Biochemist: Our target is a vWA domain-containing protein from Streptomyces, perhaps one domain of a longer chain. The binder is a nanobody, and both chains are numbered sequentially as shown.
Target: MERLVADYGDPARASTDQVVFLLDFSRSMRGERIAELRSAFAGLSGADPTSTGKFARFYCGERLTVVRFGGGVLEERTVTVRGDGDRRTLDKVVADGGFDDSTAVWSALDRGYAIAADAVADEPQRSVSIVLMTDGESNSGIGYEEFLRRHGRLGAAVREVPTFSVHFGEADAGSLKRAAAATGGRMVDANLSSLSDAFKEIRGCH
Starting nanobody: QVQLQESGGGLVQAGGSLRLSCAASGNTSNLYAMGWYRQAPGKEREFVAAIFWNGSATYADSVKGRFTISRDNAKNTVYLQMNSLKPEDTAVYYCASFFKKYWGQGTQVTVSS

In silico complex, binder last:
């Protein structure tokens, strides 16, 4: 355990400094989908204290932001991760969160890029990644074309922030693949091998 | 690898109760979340309940209030207490893990009217 943590840690060098999780808490996510979402989040964030090995925990002082969304932002929390207590704080936001009747996927992405813009403005060398976890349905907020227009007006460093989409069940994968591709990321299935691959691309301590 | 073995199924009258068990063996260190699915004849497999390492749980709407999932980490065992059973609950019940997908072989539950 400690040796694997040491192998991951060089916070002064090539770390991704912030990961923004956009977590769909709309009504359609209840039941199996929220169980899958929470499991994927625990694996990617290191919130599960029983996780070991290549599902690396963030120990380099990375910032993890969780945005729970439905028709709007339901809850937003950022922590700088130095230990398990910080990860438990984020797990509580995910575990205790309520659901909303509406889903505004493109507005959530727009909020994600606003957070990224603030992060880059505060620390221009900061590397940011966005992880969108959703079943792909969007029925409120701005539309896809409006999101693309707003995204296109961002500064280059922020526009190039990748979005990785994690889809669940029978989700509409087409729209999610288009969003991920347009923003320099990719779609990731919520399963063990796909999460391992995502760690290689979105980990903070590269 | 991980093996999952269900037990506790059987025939029960409507309104009755059963308790299913799922014993995990092998390399169980990565079993963050475990749960139950069921599949009735001619229907798709559906989610029933899940429980996480810290004991929190989530349920399908169709069983909420009647079923309770629990776990005993010392025994690597997950339980499903099924109360107020209805004929609609008749199915093969499968134990499963979530982060790394392992499946049990299933146990039959039959609820007679």
């Amino acid at each position: 355990m400690e040796r694997l943590v040491a192998d991951y840690g060089d916070p002064a060098r090539a770390s991704t400094d912030q990961v923004v999780f956009l977590l769909d808490f709309s009504r359609s996510m209840r039941g199996e989908r929220i169980a899958e979402l929470r499991s994927a989040f625990a694996g990617l964030s290191g919130a599960d204290p029983t996780s070991t090995g290549k599902f690396a925990r963030f120990y380099c002082g990375e910032r993890l932001t969780v945005v729970r969304f439905g028709g709007g932002v339901l809850e937003e929390r950022t922590v700088t991760v130095r230990g398990d207590g910080d990860r438990r704080t984020l797990d509580k936001v995910v575990a205790d969160g309520g659901f909303d009747d509406s889903t505004a996927v493109w507005s959530a992405l727009d909020r994600g890029y606003a957070i990224a813009a603030d992060a880059v403005a505060d620390e221009p060398q900061r590397s940011v990644s966005i992880v969108l976890m959703t079943d792909g349905e969007s029925n409120s907020g701005i539309g896809y074309e409006e999101f693309l227009r707003r995204h296109g007006r961002l500064g280059a460093a922020v526009r190039e922030v990748p979005t990785f989409s994690v889809h669940f069940g029978e989700a509409d994968a087409g729209s999610l693949k288009r969003a991920a591709a347009a923003t320099g990321g990719r779609m990731v299935d919520a399963n063990l091998s796909s999460l391992s691959d995502a760690f290689k691309e979105i980990r903070g301590c590269h | 690898q991980v093996q999952l073995q269900e037990s506790g199924g059987g025939l029960v009258q409507a309104g009755g109760s059963l308790r299913l068990s799922c014993a995990a063996s092998g390399n169980t260190s990565n079993l963050y979340a475990m749960g139950w699915y069921r599949q009735a004849p001619g229907k798709e497999r559906e989610f029933v309940a899940a429980i996480f390492w810290n004991g929190s749980a989530t349920y399908a709407d169709s069983v909420k209030g009647r079923f309770t999932i629990s776990r005993d980490n010392a025994k690597n065992t997950v339980y499903l207490q099924m109360n107020s059973l209805k004929p609609e609950d008749t199915a093969v019940y499968y134990c499963a893990s979530f982060f790394k997908k392992y499946w049990g072989q299933g146990t039959q539950v039959t609820v007679s009217s």
What does the site look like?

Structural biologist: It mixes greasy and charged residues. A helix offers E32, I34, A35, E36, R38 and S39, a loop supplies D48, P49, T50 and S51, and F55, D91, L192 and L195 lie nearby. The binder's F52 and F98 rest on A35, F99 reaches L192 and L195, Y32 covers R38 and D48, and W53 meets P49. In the framework, Y37 hydrogen-bonds to E32. All of this, structures and binding effects alike, comes from model predictions, so experiments could disagree.

Biochemist: Start with S56G in CDR2. What does the serine do?

Structural biologist: S56 hydrogen-bonds to the target's R38. Predicted affinity is lower for the mutant, and the model can't place it reliably. Glycine has no side chain to offer R38, which probably contributes. The working design stays as it was.

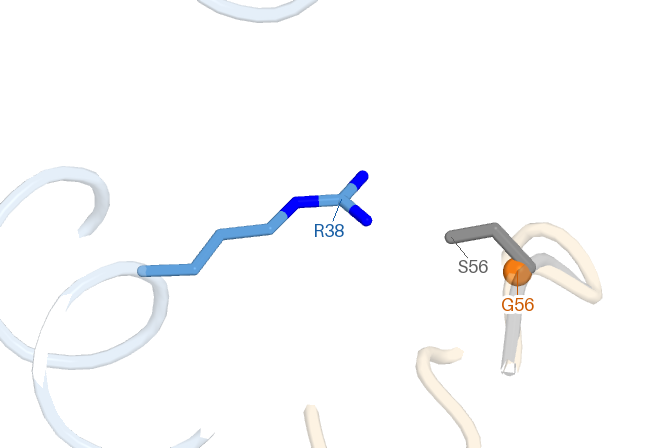
S56G, with the old side chain gray, the new one orange and target residue R38 blue, laid onto the earlier design's pose. In every panel, a dashed line is a polar contact in that particular model; only those that persist from model to model count as bonds in the text.

Biochemist: And T58K, also in CDR2?

Structural biologist: T58 only grazes the target's G31 and I34. With lysine, predicted affinity is again lower, and no dependable pose emerges. A charged chain is likely a poor neighbor for greasy I34. We keep T58.

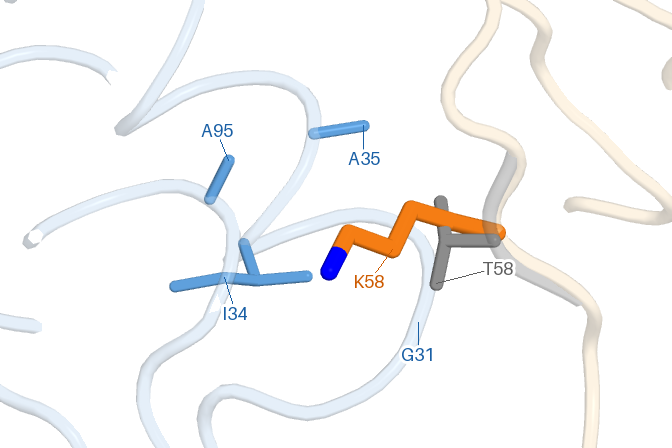
T58K beside target residues G31, I34, A35 and A95, laid onto the earlier design's pose.

Biochemist: The following mutant carries three mutations: S56E, F98L and K101V. What is at stake?

Structural biologist: S56 holds its hydrogen bond to R38, F98 packs against A35, and K101 lightly touches E36. Predicted affinity is lower, without a trustworthy pose. An acid near R38 sounds attractive on charge alone, but the three changes can't be separated, and the contacts don't explain the result. None is kept.

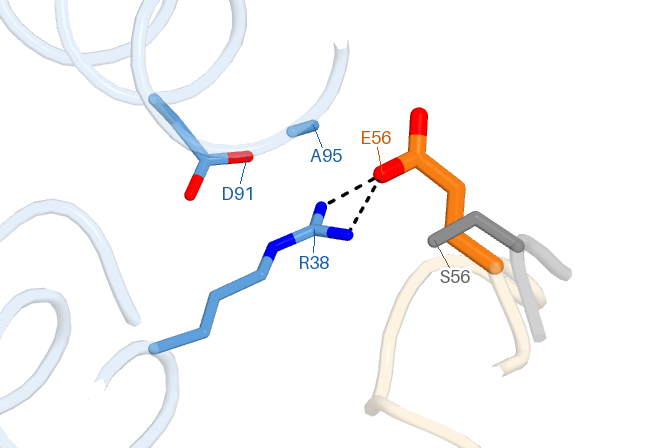
S56E beside target residues R38, D91 and A95.

Biochemist: What about F52L with T58S?

Structural biologist: F52 lies against A35 and R38, while T58 makes its faint contact with G31 and I34. This pair also has lower predicted affinity, and its binding mode is unresolved. Leucine is greasy but lacks the aromatic ring, which may matter here, though T58S could share the blame. Both positions revert.

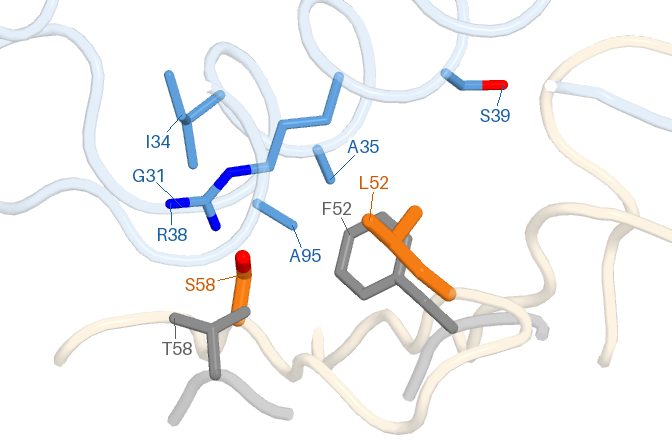
F52L and T58S beside target residues G31, I34, A35, R38, S39 and A95.

Biochemist: Now T58V alone, at that same spot near G31 and I34.

Structural biologist: Predicted affinity is higher, so V58 joins the working design. Valine packs firmly on G31 and I34, and Y32 now reaches P49. Swapping a polar group for a greasy one beside I34 is the likely benefit.

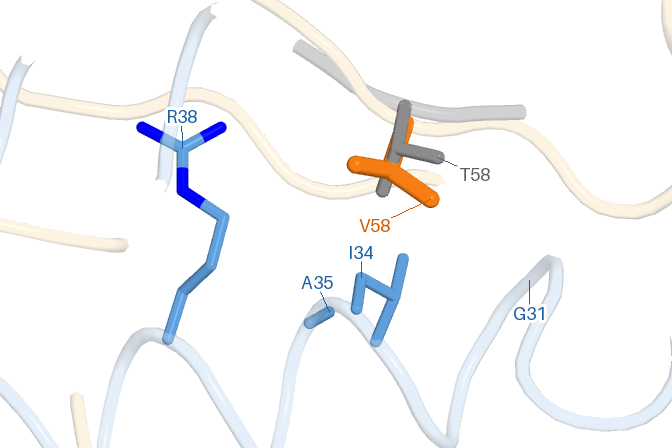
T58V beside target residues G31, I34, A35 and R38.

Biochemist: With V58 in place, consider F52I plus F99Y.

Structural biologist: F52 still covers A35 and R38; F99 sits among S39, A40, L192 and L195. The mutant's predicted affinity is much lower, with no credible pose. Isoleucine removes one ring, and tyrosine brings a polar hydroxyl towards the leucines. Either could hurt, and the pair doesn't tell us which. Both phenylalanines stay.

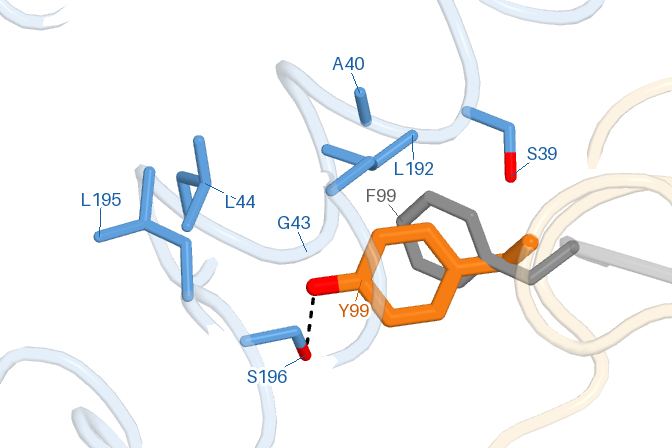
F99Y beside target residues S39, A40, G43, L44, L192, L195 and S196.

Biochemist: Another triple: Y32V, V58I and Y59Q.

Structural biologist: Y32 packs on D48 and P49, V58 on G31 and I34, and Y59 just brushes G31. Predicted affinity drops a long way, and the model finds no convincing arrangement. Valine is much smaller than tyrosine and has no ring, a plausible part of the loss, but the mutations are confounded. All three are dropped.

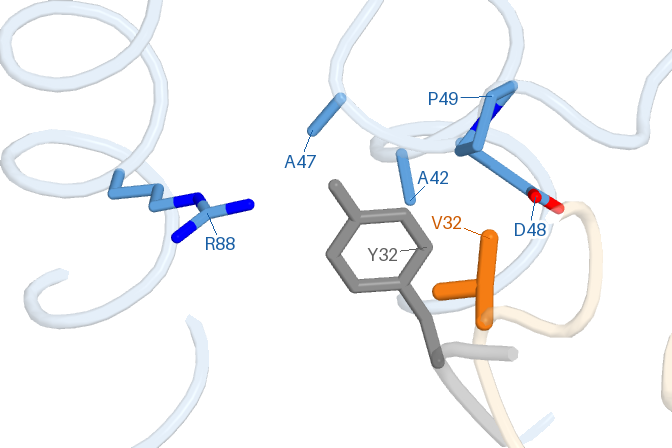
Y32V beside target residues A42, A47, D48, P49 and R88, laid onto the earlier design's pose.

Biochemist: F52Y is a single mutation that keeps the ring. How does it do against A35 and R38?

Structural biologist: Much lower predicted affinity, and no pose to rely on. The added hydroxyl is the only chemical difference, so the spot seems to tolerate extra size or polarity badly. F52 remains.

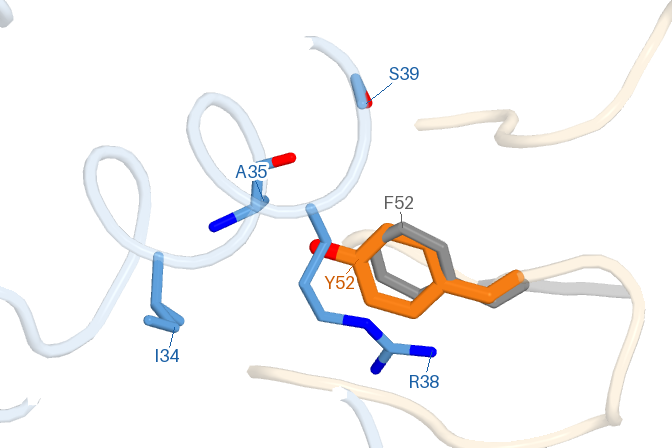
F52Y beside target residues I34, A35, R38 and S39, laid onto the earlier design's pose.

Biochemist: Next, Y32W, F99N and K101R together.

Structural biologist: Y32 covers D48 and P49, F99 packs on S39, A40, L192 and L195, and K101 has no steady contact. The result is a far lower predicted affinity and an uncertain pose. Polar asparagine is a weak substitute for phenylalanine beside two leucines, which may weigh heavily, but nothing isolates it. The working design is unchanged.

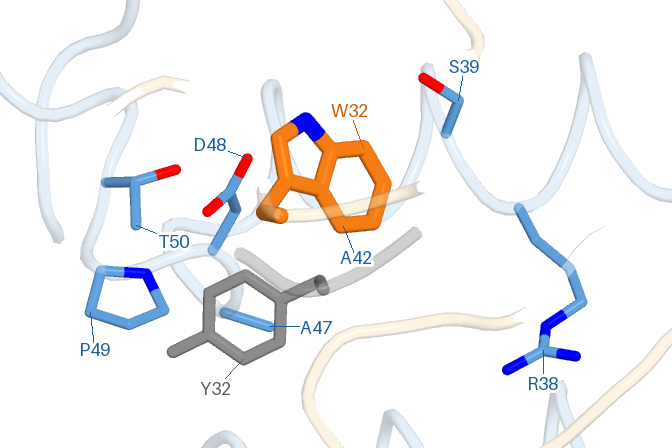
Y32W beside target residues R38, S39, A42, A47, D48, P49 and T50.

Biochemist: V58P with F98Y?

Structural biologist: V58 packs on G31 and I34; F98 in this pose only skims S39. Predicted affinity is much lower, and the complex can't be modelled with confidence. Proline restricts the backbone, so it may disturb CDR2, but F98Y changes at the same time. Neither is carried forward.

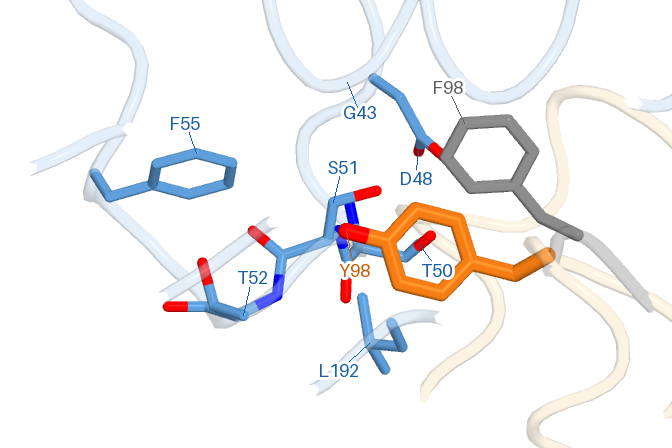
F98Y beside target residues G43, D48, T50, S51, T52, F55 and L192, laid onto the earlier design's pose.

Biochemist: Then L31I, Y32R and Y59F.

Structural biologist: L31 slightly touches T50, Y32 packs on D48 and P49, and Y59 grazes G31. Despite the opposite charges of arginine and D48, predicted affinity is much lower, again with no firm pose. Arginine also gives up the aromatic ring, one possible reason among three mutations. We return to the working design.

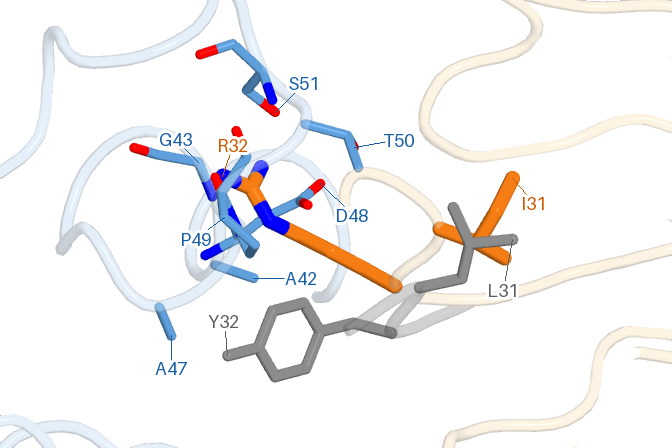
L31I and Y32R beside target residues A42, G43, A47, D48, P49, T50 and S51, laid onto the earlier design's pose.

Biochemist: Y32F and K100Y come as a pair. K100 has no steady contact, correct?

Structural biologist: Correct, while Y32 rests on D48 and P49. Predicted affinity is higher, and both mutations enter the working design. The pose shifts: F32 packs on A42, G43, D48 and F55, Y100 meets S193, and K101 forms a salt bridge with E36. F99 loses L195. More aromatic contact may help, but the credit belongs to the pair.

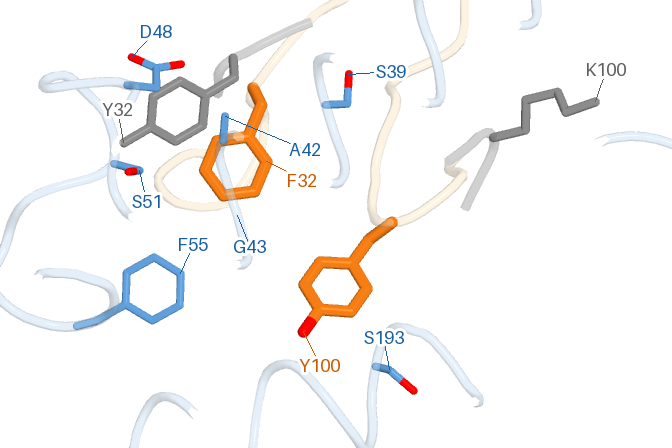
Y32F and K100Y beside target residues S39, A42, G43, D48, S51, F55 and S193, with the old binder laid onto the new pose.

Biochemist: From there, F32S and F98Y. F32 has those four contacts, and F98 is back on A35.

Structural biologist: Predicted affinity is essentially unchanged, so the mutant isn't adopted. S32 hydrogen-bonds to D48 but loses the broad packing; Y98 keeps A35 and adds E36. F99 regains L195 but gives up A40, and Y100 leaves S193. These gains and losses may roughly cancel.

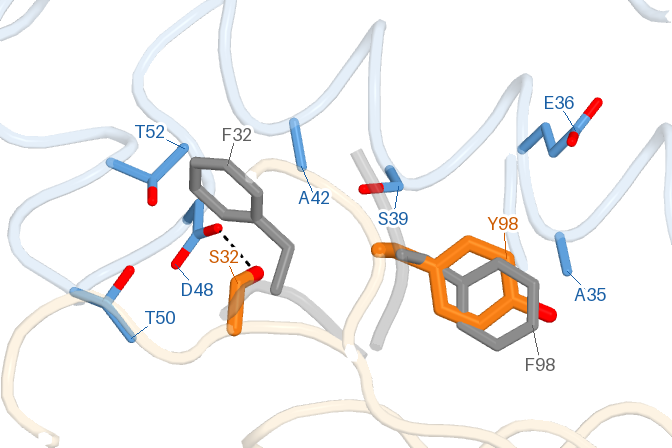
F32S and F98Y beside target residues A35, E36, S39, A42, D48, T50 and T52.

Biochemist: Y100W on its own, where the tyrosine packs on S193?

Structural biologist: Predicted affinity is much lower, and no reliable pose appears. Tryptophan's bulk may not fit this arrangement of the loops. Y100 stays.

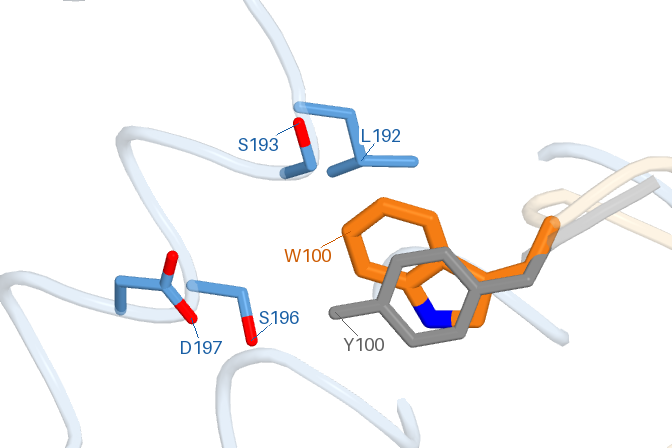
Y100W beside target residues L192, S193, S196 and D197, laid onto the earlier design's pose.

Biochemist: The same Y100W appears with N30G and F32Y. What do those two positions touch?

Structural biologist: N30 faintly touches F55, and F32 packs on A42, G43, D48 and F55. This time predicted affinity is higher, and all three mutations are carried forward. The pose shifts again. Y32 hydrogen-bonds to R38 and D91 and packs on both, plus A42, D48 and P49. W100 packs on F55, and the backbones of G30 and L31 hydrogen-bond to T50. D61 loses its salt bridge with R30. Tryptophan seems to depend on its surroundings, though we can't say which partner makes room for it.

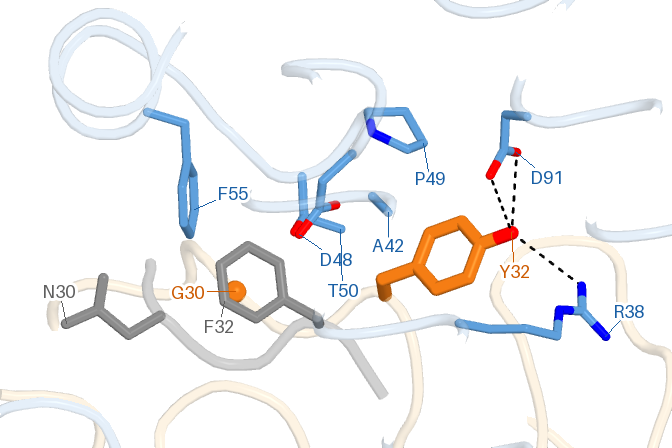
N30G and F32Y beside target residues R38, A42, D48, P49, T50, F55 and D91.

Biochemist: Now L31R and Y102F.

Structural biologist: L31 packs on T50 as well as using its backbone there; Y102 has no steady contact. Predicted affinity is much lower, with the pose left unsettled. Replacing greasy leucine with a long charged chain could cost the T50 packing, but Y102F is an untested partner. Both are rejected.

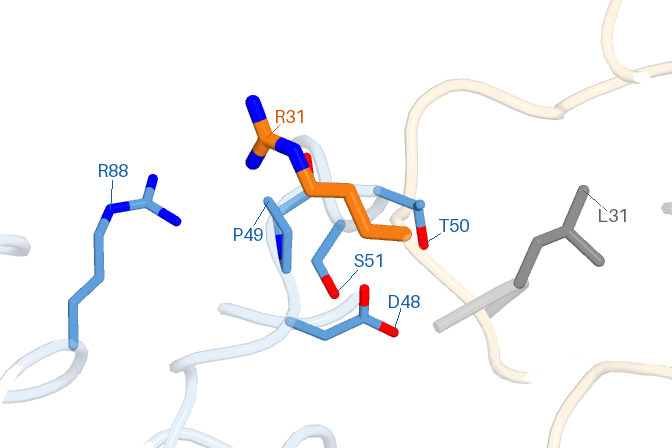
L31R beside target residues D48, P49, T50, S51 and R88, laid onto the earlier design's pose.

Biochemist: And S29N, G30K and F99T?

Structural biologist: S29 lightly touches T50, S51, K54 and F55, G30 has its backbone bond to T50, and F99 packs on S39, A40, F55 and L195. Predicted affinity is much lower. N29's backbone now bonds to T50, and D61 recovers R30, but L31 loses T50 and Y32 loses its bond to R38. T99 makes only slight contacts, as expected for a smaller, more polar side chain. The three effects remain entangled, and the working design stands.

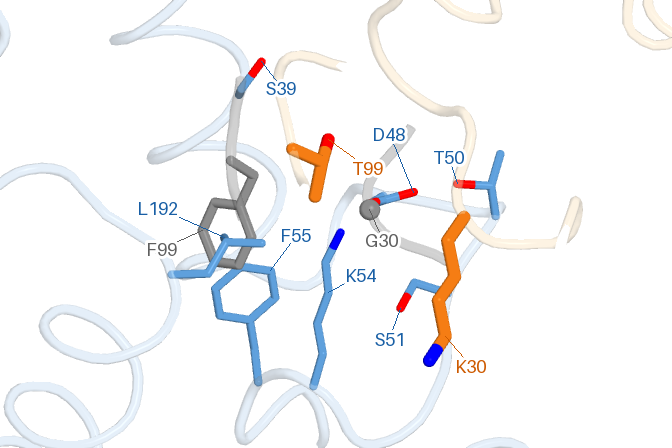
G30K and F99T beside target residues S39, D48, T50, S51, K54, F55 and L192.

Biochemist: So which design ends up best?

Structural biologist: The one carrying N30G, T58V and K100W relative to the start, with Y32 restored. Its predicted affinity is much higher than the starting design's.
Best design: QVQLQESGGGLVQAGGSLRLSCAASGNTSGLYAMGWYRQAPGKEREFVAAIFWNGSAVYADSVKGRFTISRDNAKNTVYLQMNSLKPEDTAVYYCASFFWKYWGQGTQVTVSS

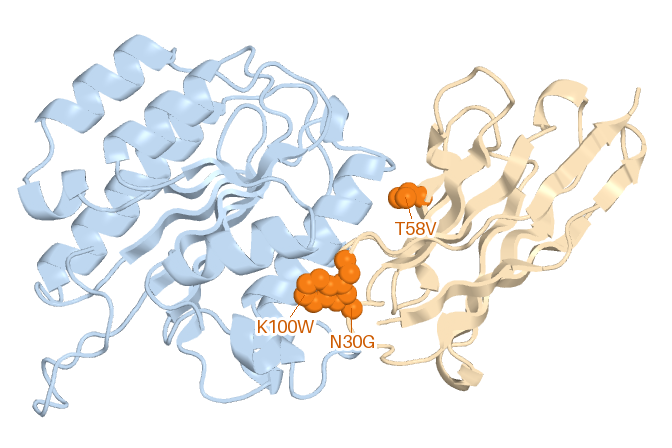
The whole complex, target pale blue and binder pale orange, with side chains that differ from the start as orange spheres.

Biochemist: What does this target want from a binder?

Structural biologist: The predictions favor aromatics at the core. Keep F52 against A35 and R38: leucine, isoleucine and tyrosine all coincide with losses, and tyrosine fails alone. Keep F99 near S39, A40 and L195; tyrosine, asparagine and threonine each appear in much weaker mutants, though never alone. F98 suits A35, but tyrosine is tolerated in one pairing.

At 58, choose compact, greasy valine and avoid lysine. At 32, tyrosine can serve R38, D91 and D48 together; phenylalanine also works in one context, so the neighbors matter. The same caution applies to W100, which is favored beside G30 and Y32 but not with N30 and F32. Keep S56 for R38, and leave G30 and L31 near T50, where the evidence against changes comes only from combinations.